The starting design is a 73-residue helical minibinder modelled against an ArnR1-like winged helix-turn-helix domain-containing protein from a Nitrososphaerota archaeon.

Target sequence: MSNESEKIGDKFLQKLYEKTVNNEVENIDRYEIGKEVGLLNDQTDHIVNELTSDGYVKKIDGTKIYLTDDGIKRAKI

Starting design: SNESPEERRRRLKEALVRILRALHEAGRSEEEAERLKDAIRAAVEAGETDRLRRIARENPEIRPLVMELIASQ

The two are predicted to dock like this:
């Protein structure tokens, strides 16, 4: 279990939570989030795949994603 | 426990995001989902509990989320 990968994933989730909740939107473009946390698009896709596999995020409509209820709980830790 | 105004506002926004997701999963248009979200927010901010109950009754797919919101007021 990579501590660095978990830290990056949590930073991504926290930003996703901030953007979706503050703007009252259910989904957002993953690359918008990735850019804000300093990730290249390929790095963003990798993190999104991991978060989806862990049940924190779901993919929708091409590049858009949304938080699951588990993702919201994880982001607030 | 006592919730700050900022925490209450964040909790409301979080509930609205969950409601939008439920409406999307139910196949509602973006326009109708945004209209419902705005109506729910306005009813909460005005303390109009009867209006919230009507919205829940008319929109079964979000009824549990709206009832949860009413209970948290």
């Amino acid at each position: 279990m990579s501590n660095e990968s978990e830290k990056i994933g949590d930073k991504f989730l926290q930003k996703l939570y901030e953007k979706t909740v503050n703007n009252e939107v259910e989904n957002i473009d993953r690359y918008e989030i990735g850019k804000e946390v300093g990730l290249l698009n390929d790095q963003t896709d990798h993190i999104v795949n991991e978060l989806t596999s862990d049940g924190y995020v779901k993919k929708i409509d091409g590049t858009k994603i949304y938080l699951t209820d588990d993702g919201i709980k994880r982001a607030k830790i | 426990s006592n919730e700050s105004p900022e925490e209450r506002r964040r909790r409301l926004k979080e509930a609205l995001v969950r409601i939008l997701r439920a409406l999307h999963e139910a196949g509602r248009s973006e326009e109708e989902a945004e209209r419902l979200k705005d109506a729910i927010r306005a009813a909460v901010e005005a303390g109009e509990t009867d209006r919230l109950r009507r919205i829940a009754r008319e929109n079964p797919e979000i009824r549990p989320l709206v009832m949860e919101l009413i209970a948290s007021q």

The binder's first helix supplies most of the interface. Near one end, its Arg10, Lys13 and Glu14 meet a largely helical patch that includes target Tyr17, Val21, Ile72 and Lys76. Further along, binder Arg18 and Arg21 pair with target Asp69, while binder His24 and Glu25 reach the target's strand residues Ile60 and Tyr66. An acidic target loop, Glu24–Val25–Glu26, lies against binder Val17 and Leu20 and forms salt bridges with Lys37 and Arg41 of the binder's second helix.

All structures and changes in binding described here come from computation, not experiment. Each variant is made from, and compared with, the best design so far, called the parent.

The first variant combines L20R, E25Y and K37H. In the parent, Leu20 rests on target Val25 and Glu26, Glu25 hydrogen-bonds to target Tyr66, and Lys37 pairs with target Glu24. There is reason to expect that these mutations make binding weaker. Arg20 only grazes the loop, Tyr25 finds no lasting partner, and His37 replaces the salt bridge with a hydrogen bond. Any of these losses could be responsible.

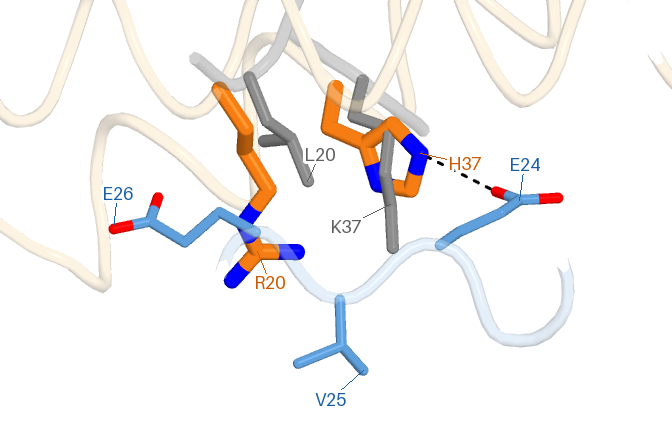
L20R and K37H beside target Glu24, Val25 and Glu26, with old side chains gray, new ones orange and target residues blue. Each close-up shows one of several predicted models, with close polar atoms joined by dashes; the discussion ignores those that don't recur across predictions.

K13V and E14V replace a lysine lying against target Val21 and Glu24 and a glutamate that engages target Tyr17, Ile72 and Lys76. For this variant, we'd expect binding to be weaker than the parent's. No reliable pose emerges, perhaps because valine is short, less suited to helices and unable to make polar bonds through its side chain.

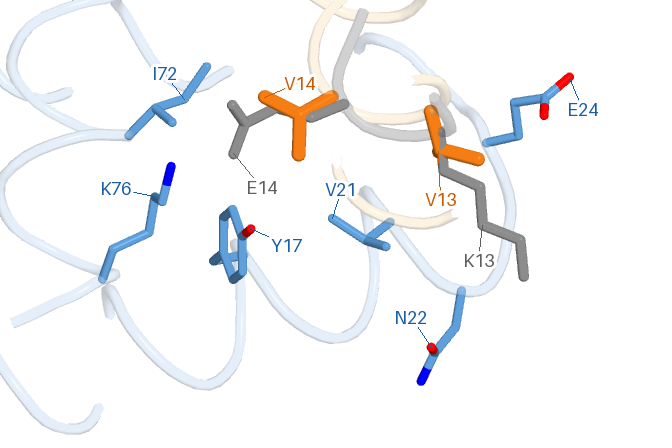
K13V and E14V with target Tyr17, Val21, Glu24 and Lys76.

E14Y changes the same glutamate, while H24I replaces a histidine resting on target Glu26 and Ile60. Relative to the parent, the pair is likely to be highly detrimental to binding. The binder cannot be placed with confidence. Losing the charge opposite target Lys76 may contribute, although neither mutation is isolated.

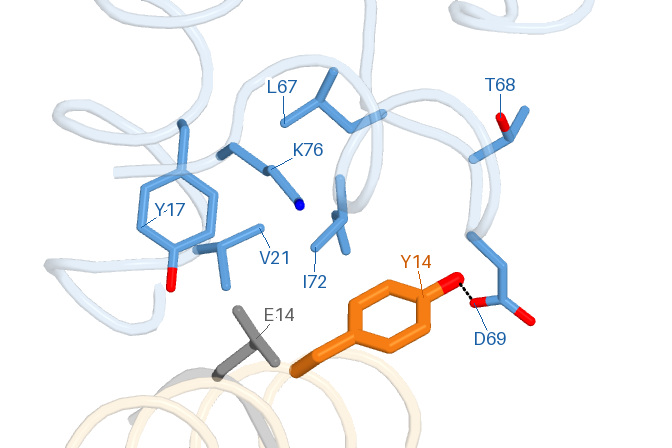
E14Y among target Tyr17, Val21, Ile72 and Lys76.

L20R alone replaces the leucine that lies on target Val25 and Glu26. In this binder, the mutation is predicted to boost binding. Arg20 forms a salt bridge with target Glu26, and binder Val17 gains contact with target Val21 and Glu26, although binder His24 loosens. A positive charge plausibly suits the acidic loop, which suggests that the first variant suffered from its other mutations or their combination. L20R is carried forward.

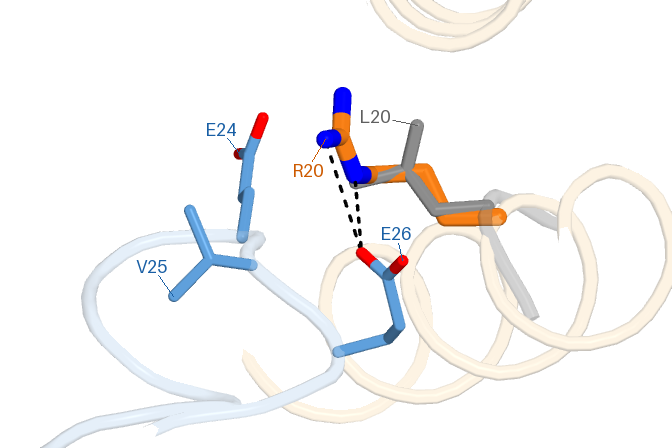
L20R beside target Glu24, Val25 and Glu26.

R21K alters an arginine that touches target Glu26 and Tyr66, hydrogen-bonds to the backbone of target Leu67 and pairs with target Asp69. In silico, it should lower affinity sharply. Lysine keeps the Tyr66 and Leu67 contacts but not the salt bridge, and binder Arg20 disengages from target Glu26. Charge alone appears insufficient: arginine's broad guanidinium group can probably serve several partners in a way that lysine's amine cannot.

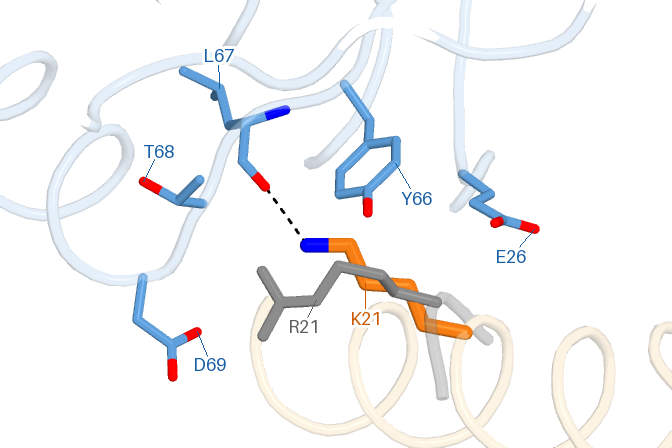
R21K with target Glu26, Tyr66, Leu67 and Asp69.

R10E reverses the charge of a residue lying against target Tyr17. Following this mutation, the modelled complex shows impaired binding. Glu10 adds a hydrogen bond to that tyrosine, but binder Lys13 loses its bond to the backbone of target Asn22, and binder Val17 leaves target Glu26. In this parent, the losses may outweigh the gain.

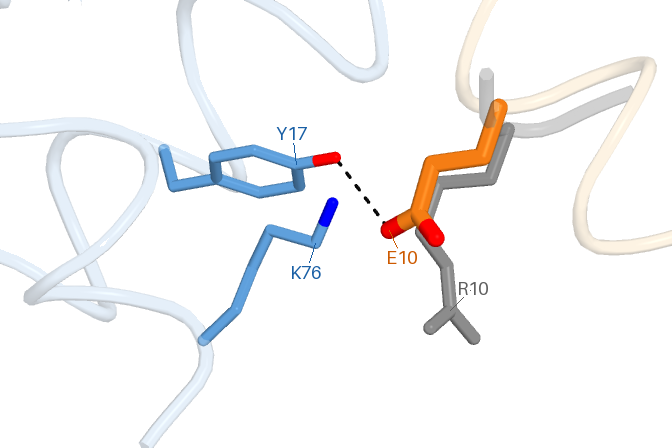
R10E near target Tyr17 and Lys76.

E25R and R41I replace, respectively, a hydrogen-bond partner of target Tyr66 and a salt-bridge partner of target Glu24. There is reason to expect that together they make binding much weaker. The variant has no dependable pose, so the cause is uncertain, though isoleucine cannot offset the loop's negative charge.

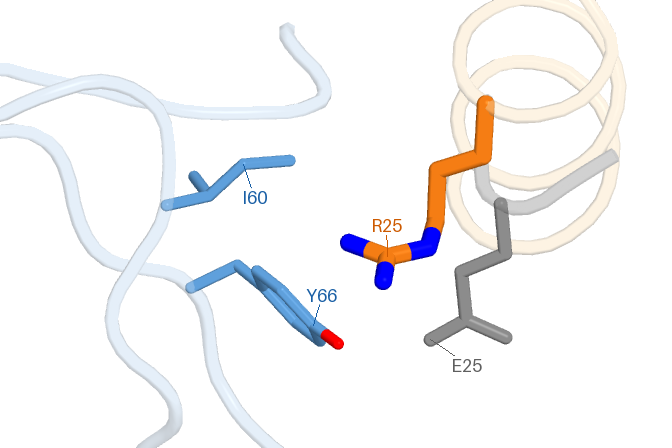
E25R near target Ile60 and Tyr66.

R21H and H24N change the arginine spanning target Glu26, Tyr66, Leu67 and Asp69, and a histidine that now only brushes target Glu26, Ile60 and Asp61. For this variant, we'd expect far weaker binding than the parent's. Asn24 hydrogen-bonds to target Glu26, and His21 still touches target Glu26 and Tyr66. The bonds to Leu67 and Asp69 are gone, however, probably because histidine is shorter and mostly uncharged.

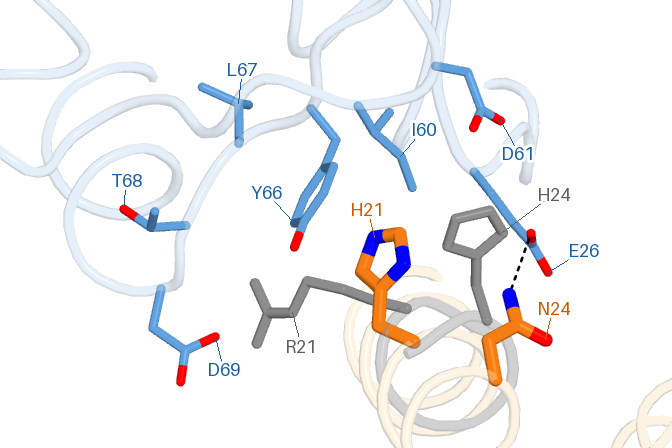
R21H and H24N with target Glu26, Ile60, Tyr66, Leu67 and Asp69.

R21W puts a large aromatic ring in place of that same well-connected arginine. It is likely to be very detrimental to binding relative to the parent. No convincing bound arrangement is found. Bulk apparently cannot stand in for the arginine's charge and hydrogen-bonding geometry.

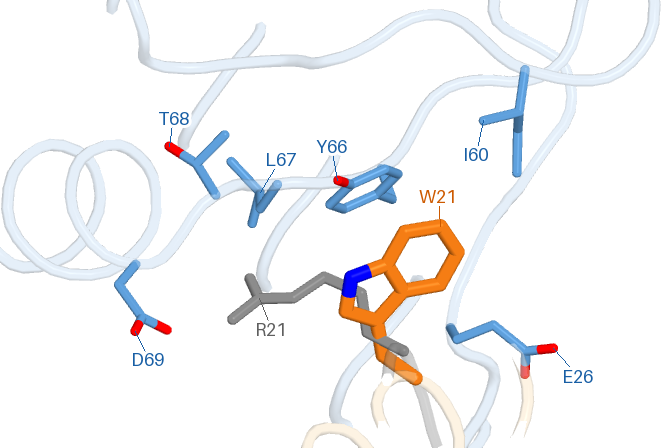
R21W with target Glu26, Tyr66, Leu67 and Asp69.

L16R replaces a first-helix leucine that scarcely reaches target Glu24. In this binder, it is predicted to reduce binding. Arg16 forms a salt bridge with that glutamate, but binder Lys37 loses its own, and binder Val17 comes away from target Val21. The new charge seems to displace an existing partner instead of adding to the interface.

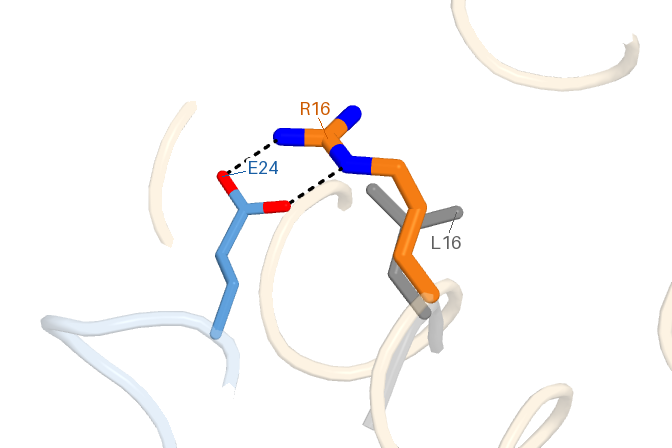
L16R beside target Glu24.

The next variant carries E14M, R20H and R41K. The parent's Glu14 bonds to target Tyr17 and Lys76, while its Arg20 and Arg41 pair with target Glu26 and Glu24, respectively. In silico, the combination should lower affinity greatly. Its placement is unresolved. Removing charge from two salt-bridging positions is a plausible cause, but the individual effects cannot be separated.

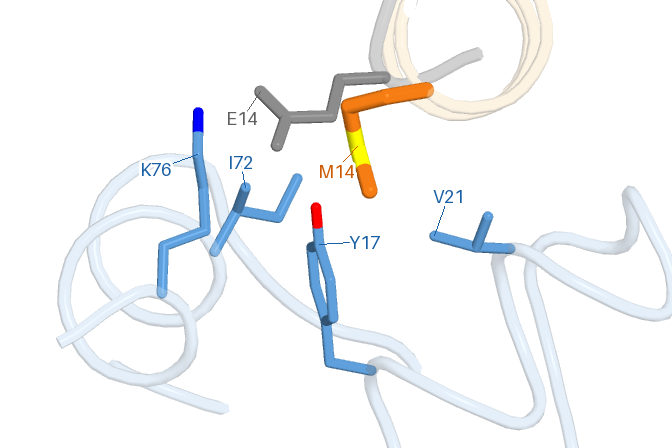
E14M among target Tyr17, Val21, Ile72 and Lys76.

K13I and R21T replace the lysine contacting target Asn22 and Glu24 and the arginine bonded to target Leu67 and Asp69. Following these mutations, predicted binding is severely impaired. The binder has no well-defined position. Both original side chains hydrogen-bond to the target's backbone, so their loss may remove anchors that align the helix.

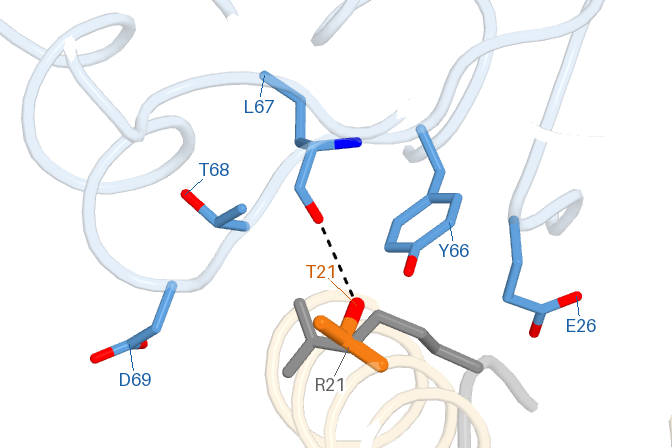
R21T with target Glu26, Tyr66, Leu67 and Asp69.

R35E, K37Y and I70A all lie outside the first helix. Of the original residues, only Lys37 holds a steady contact, with target Glu24. There is reason to expect that this set makes binding far weaker. No trustworthy pose results. A lost salt bridge, added negative charge or disturbed packing within the binder could each play a part.

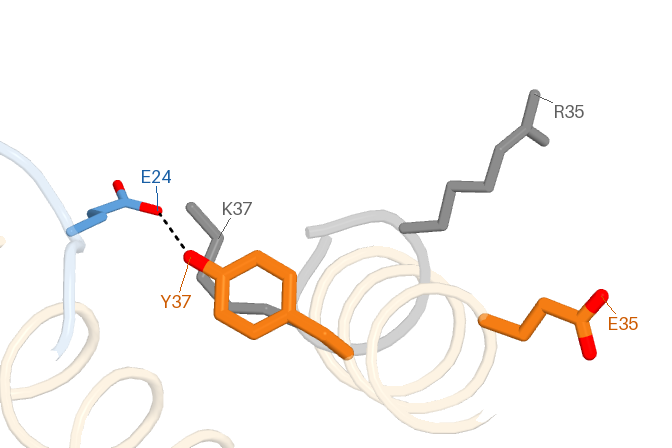
K37Y and R35E with target Glu24.

K13S, E14Y and R18Y replace side chains bonded, in turn, to target Asn22, to target Tyr17 and Lys76, and to target Asp69. For this variant, we'd expect binding to fall well below the parent's. The bound geometry is uncertain, but the result fits a need for complementary charges facing the target's helices.

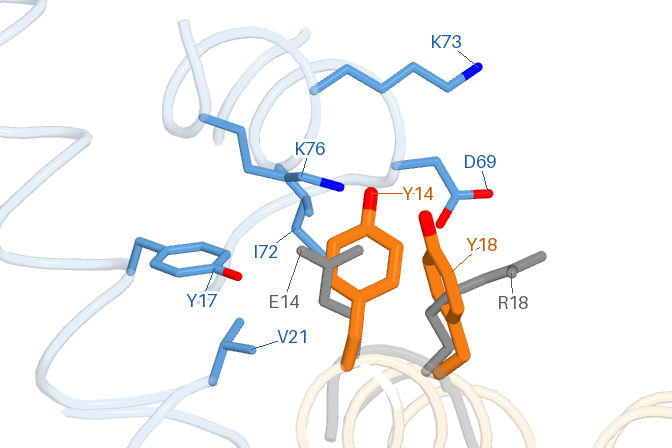
E14Y and R18Y with target Tyr17, Asp69, Ile72 and Lys76.

V17L enlarges a valine nestled against target Val21, Glu24 and Glu26, and R21V shortens the arginine that reaches target Leu67 and Asp69. Relative to the parent, the pair is likely detrimental to binding. Val21 of the binder touches only target Tyr66, its Leu17 meets target Thr20, Glu26 and Ile72, and its Glu25 gains a salt bridge with target Lys58. These new contacts may explain why the predicted penalty is smaller than in the other variants lacking Arg21.

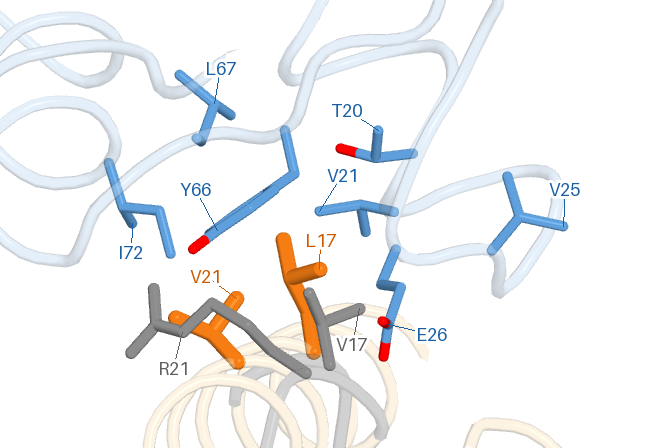
V17L and R21V with target Thr20, Glu26, Tyr66 and Ile72.

K13I and R18A remove the lysine next to target Asn22 and Glu24 and one of the arginines paired with target Asp69. In this binder, they are predicted to reduce binding markedly. The complex cannot be modelled with confidence even though binder Arg21 remains, which suggests that Lys13, Arg18 or both give important support.

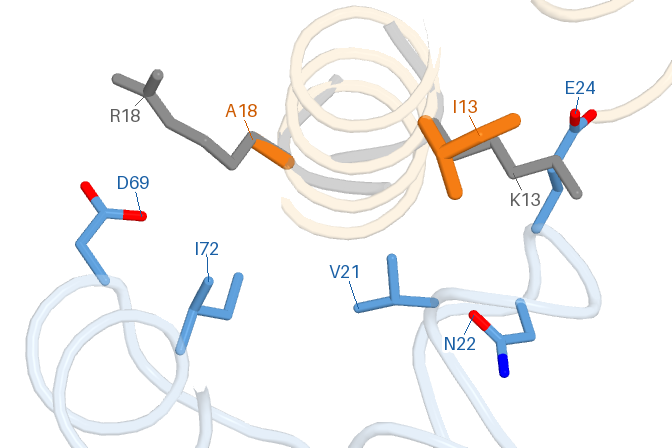
K13I and R18A, laid onto the parent's pose, with target Asn22, Glu24 and Asp69.

H24N alone changes the histidine that skims target Glu26, Ile60 and Asp61. In silico, it should lower affinity for the target. Asn24 makes only glancing contact with target Glu26, binder Val17 loses that residue, and binder Arg21 loses its salt bridge to target Asp69. A lightly engaged position may therefore influence how its neighbours sit.

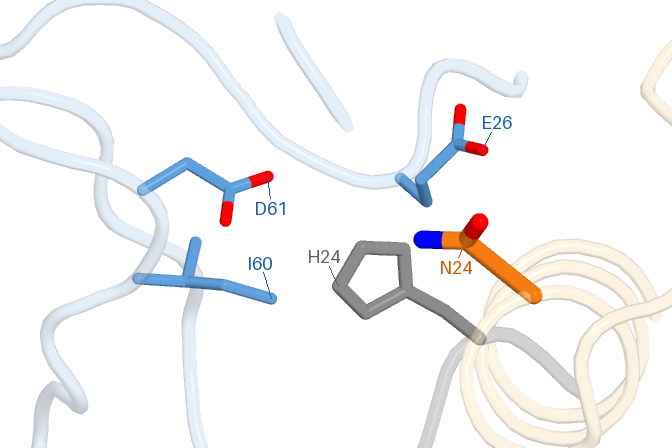
H24N near target Glu26, Ile60 and Asp61.

R20L, H24R and M67L come together. Arg20 pairs with target Glu26, His24 lies loosely beside that glutamate, and Met67, in the binder's fourth helix, has no stable target contact. Following these mutations, the modelled complex shows improved binding. Arg24 takes over the salt bridge and lies against target Ile60 and Tyr66, while the restored Leu20 still touches target Glu26. From position 24, arginine seems able to supply both charge pairing and packing on the strands, although no mutation can be credited alone. All three are carried forward.

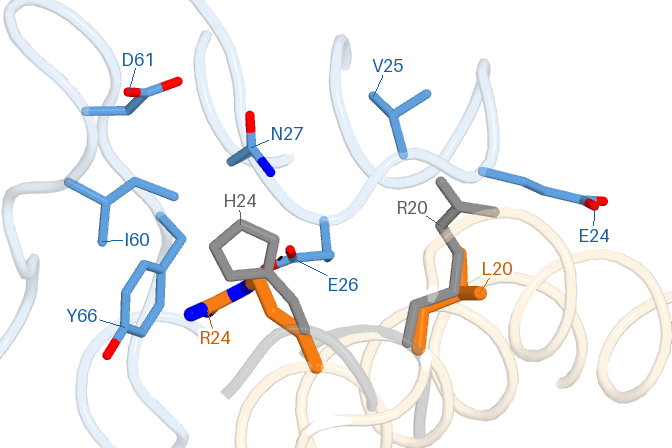
H24R and R20L with target Glu26, Ile60 and Tyr66.

On this parent, R10E is combined with T49L. Arg10 leans on target Tyr17, whereas Thr49, in the binder's third helix, makes no persistent target contact. There is reason to expect that the pair makes binding stronger. Glu10 again hydrogen-bonds to target Tyr17, but this time binder Lys13 gains the backbone bond to target Asn22 instead of losing it. Leu49 does not engage the target. Since R10E alone was unfavorable earlier, the difference could lie in T49L or in the changed parent, and the contacts do not settle which. Both mutations are kept.

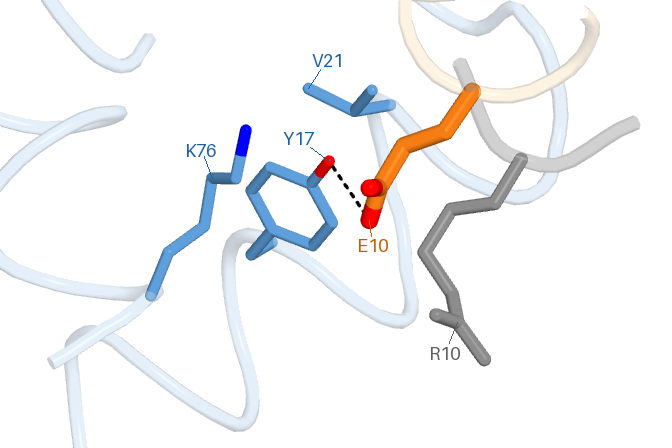
R10E with target Tyr17, Val21 and Lys76.

This variant is the best design overall, differing from the start by R10E, H24R, T49L and M67L. Its interface is modelled with confidence, and its predicted binding is far better than the starting design's.

Final design: SNESPEERRERLKEALVRILRALREAGRSEEEAERLKDAIRAAVEAGELDRLRRIARENPEIRPLVLELIASQ

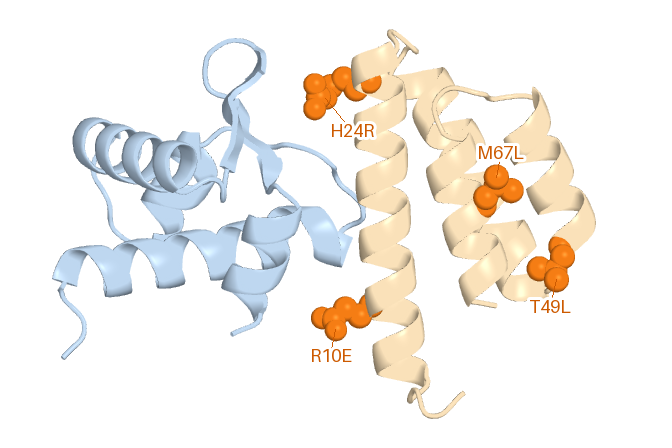
The final complex, with the target pale blue, the binder pale orange and side chains that differ from the start as orange spheres.

The predictions favor a binder helix whose charges match the target's in position as well as sign. Arginine at binder position 21 has the clearest support: it links target Glu26, Tyr66, Leu67 and Asp69, and even lysine is a poor substitute. Also favored are binder Glu14 facing target Tyr17 and Lys76, Lys13 reaching the backbone of target Asn22, and Arg18 beside target Asp69, though the evidence for these comes from combined mutations.

At the acidic loop, the models favor a compact hydrophobic Val17 on the binder, with its Lys37 and Arg41 paired to target Glu24. Target Glu26 is best served by an arginine, either at binder position 20 or, as in the best design, at position 24 with leucine at 20. Glutamate at binder position 10 can hydrogen-bond to target Tyr17, but its predicted value depends on the surrounding sequence. The predictions argue against replacing the central salt-bridging residues with aromatic or short nonpolar ones, putting asparagine at binder position 24, and adding a positive charge at binder position 16, where it appears only to compete for target Glu24.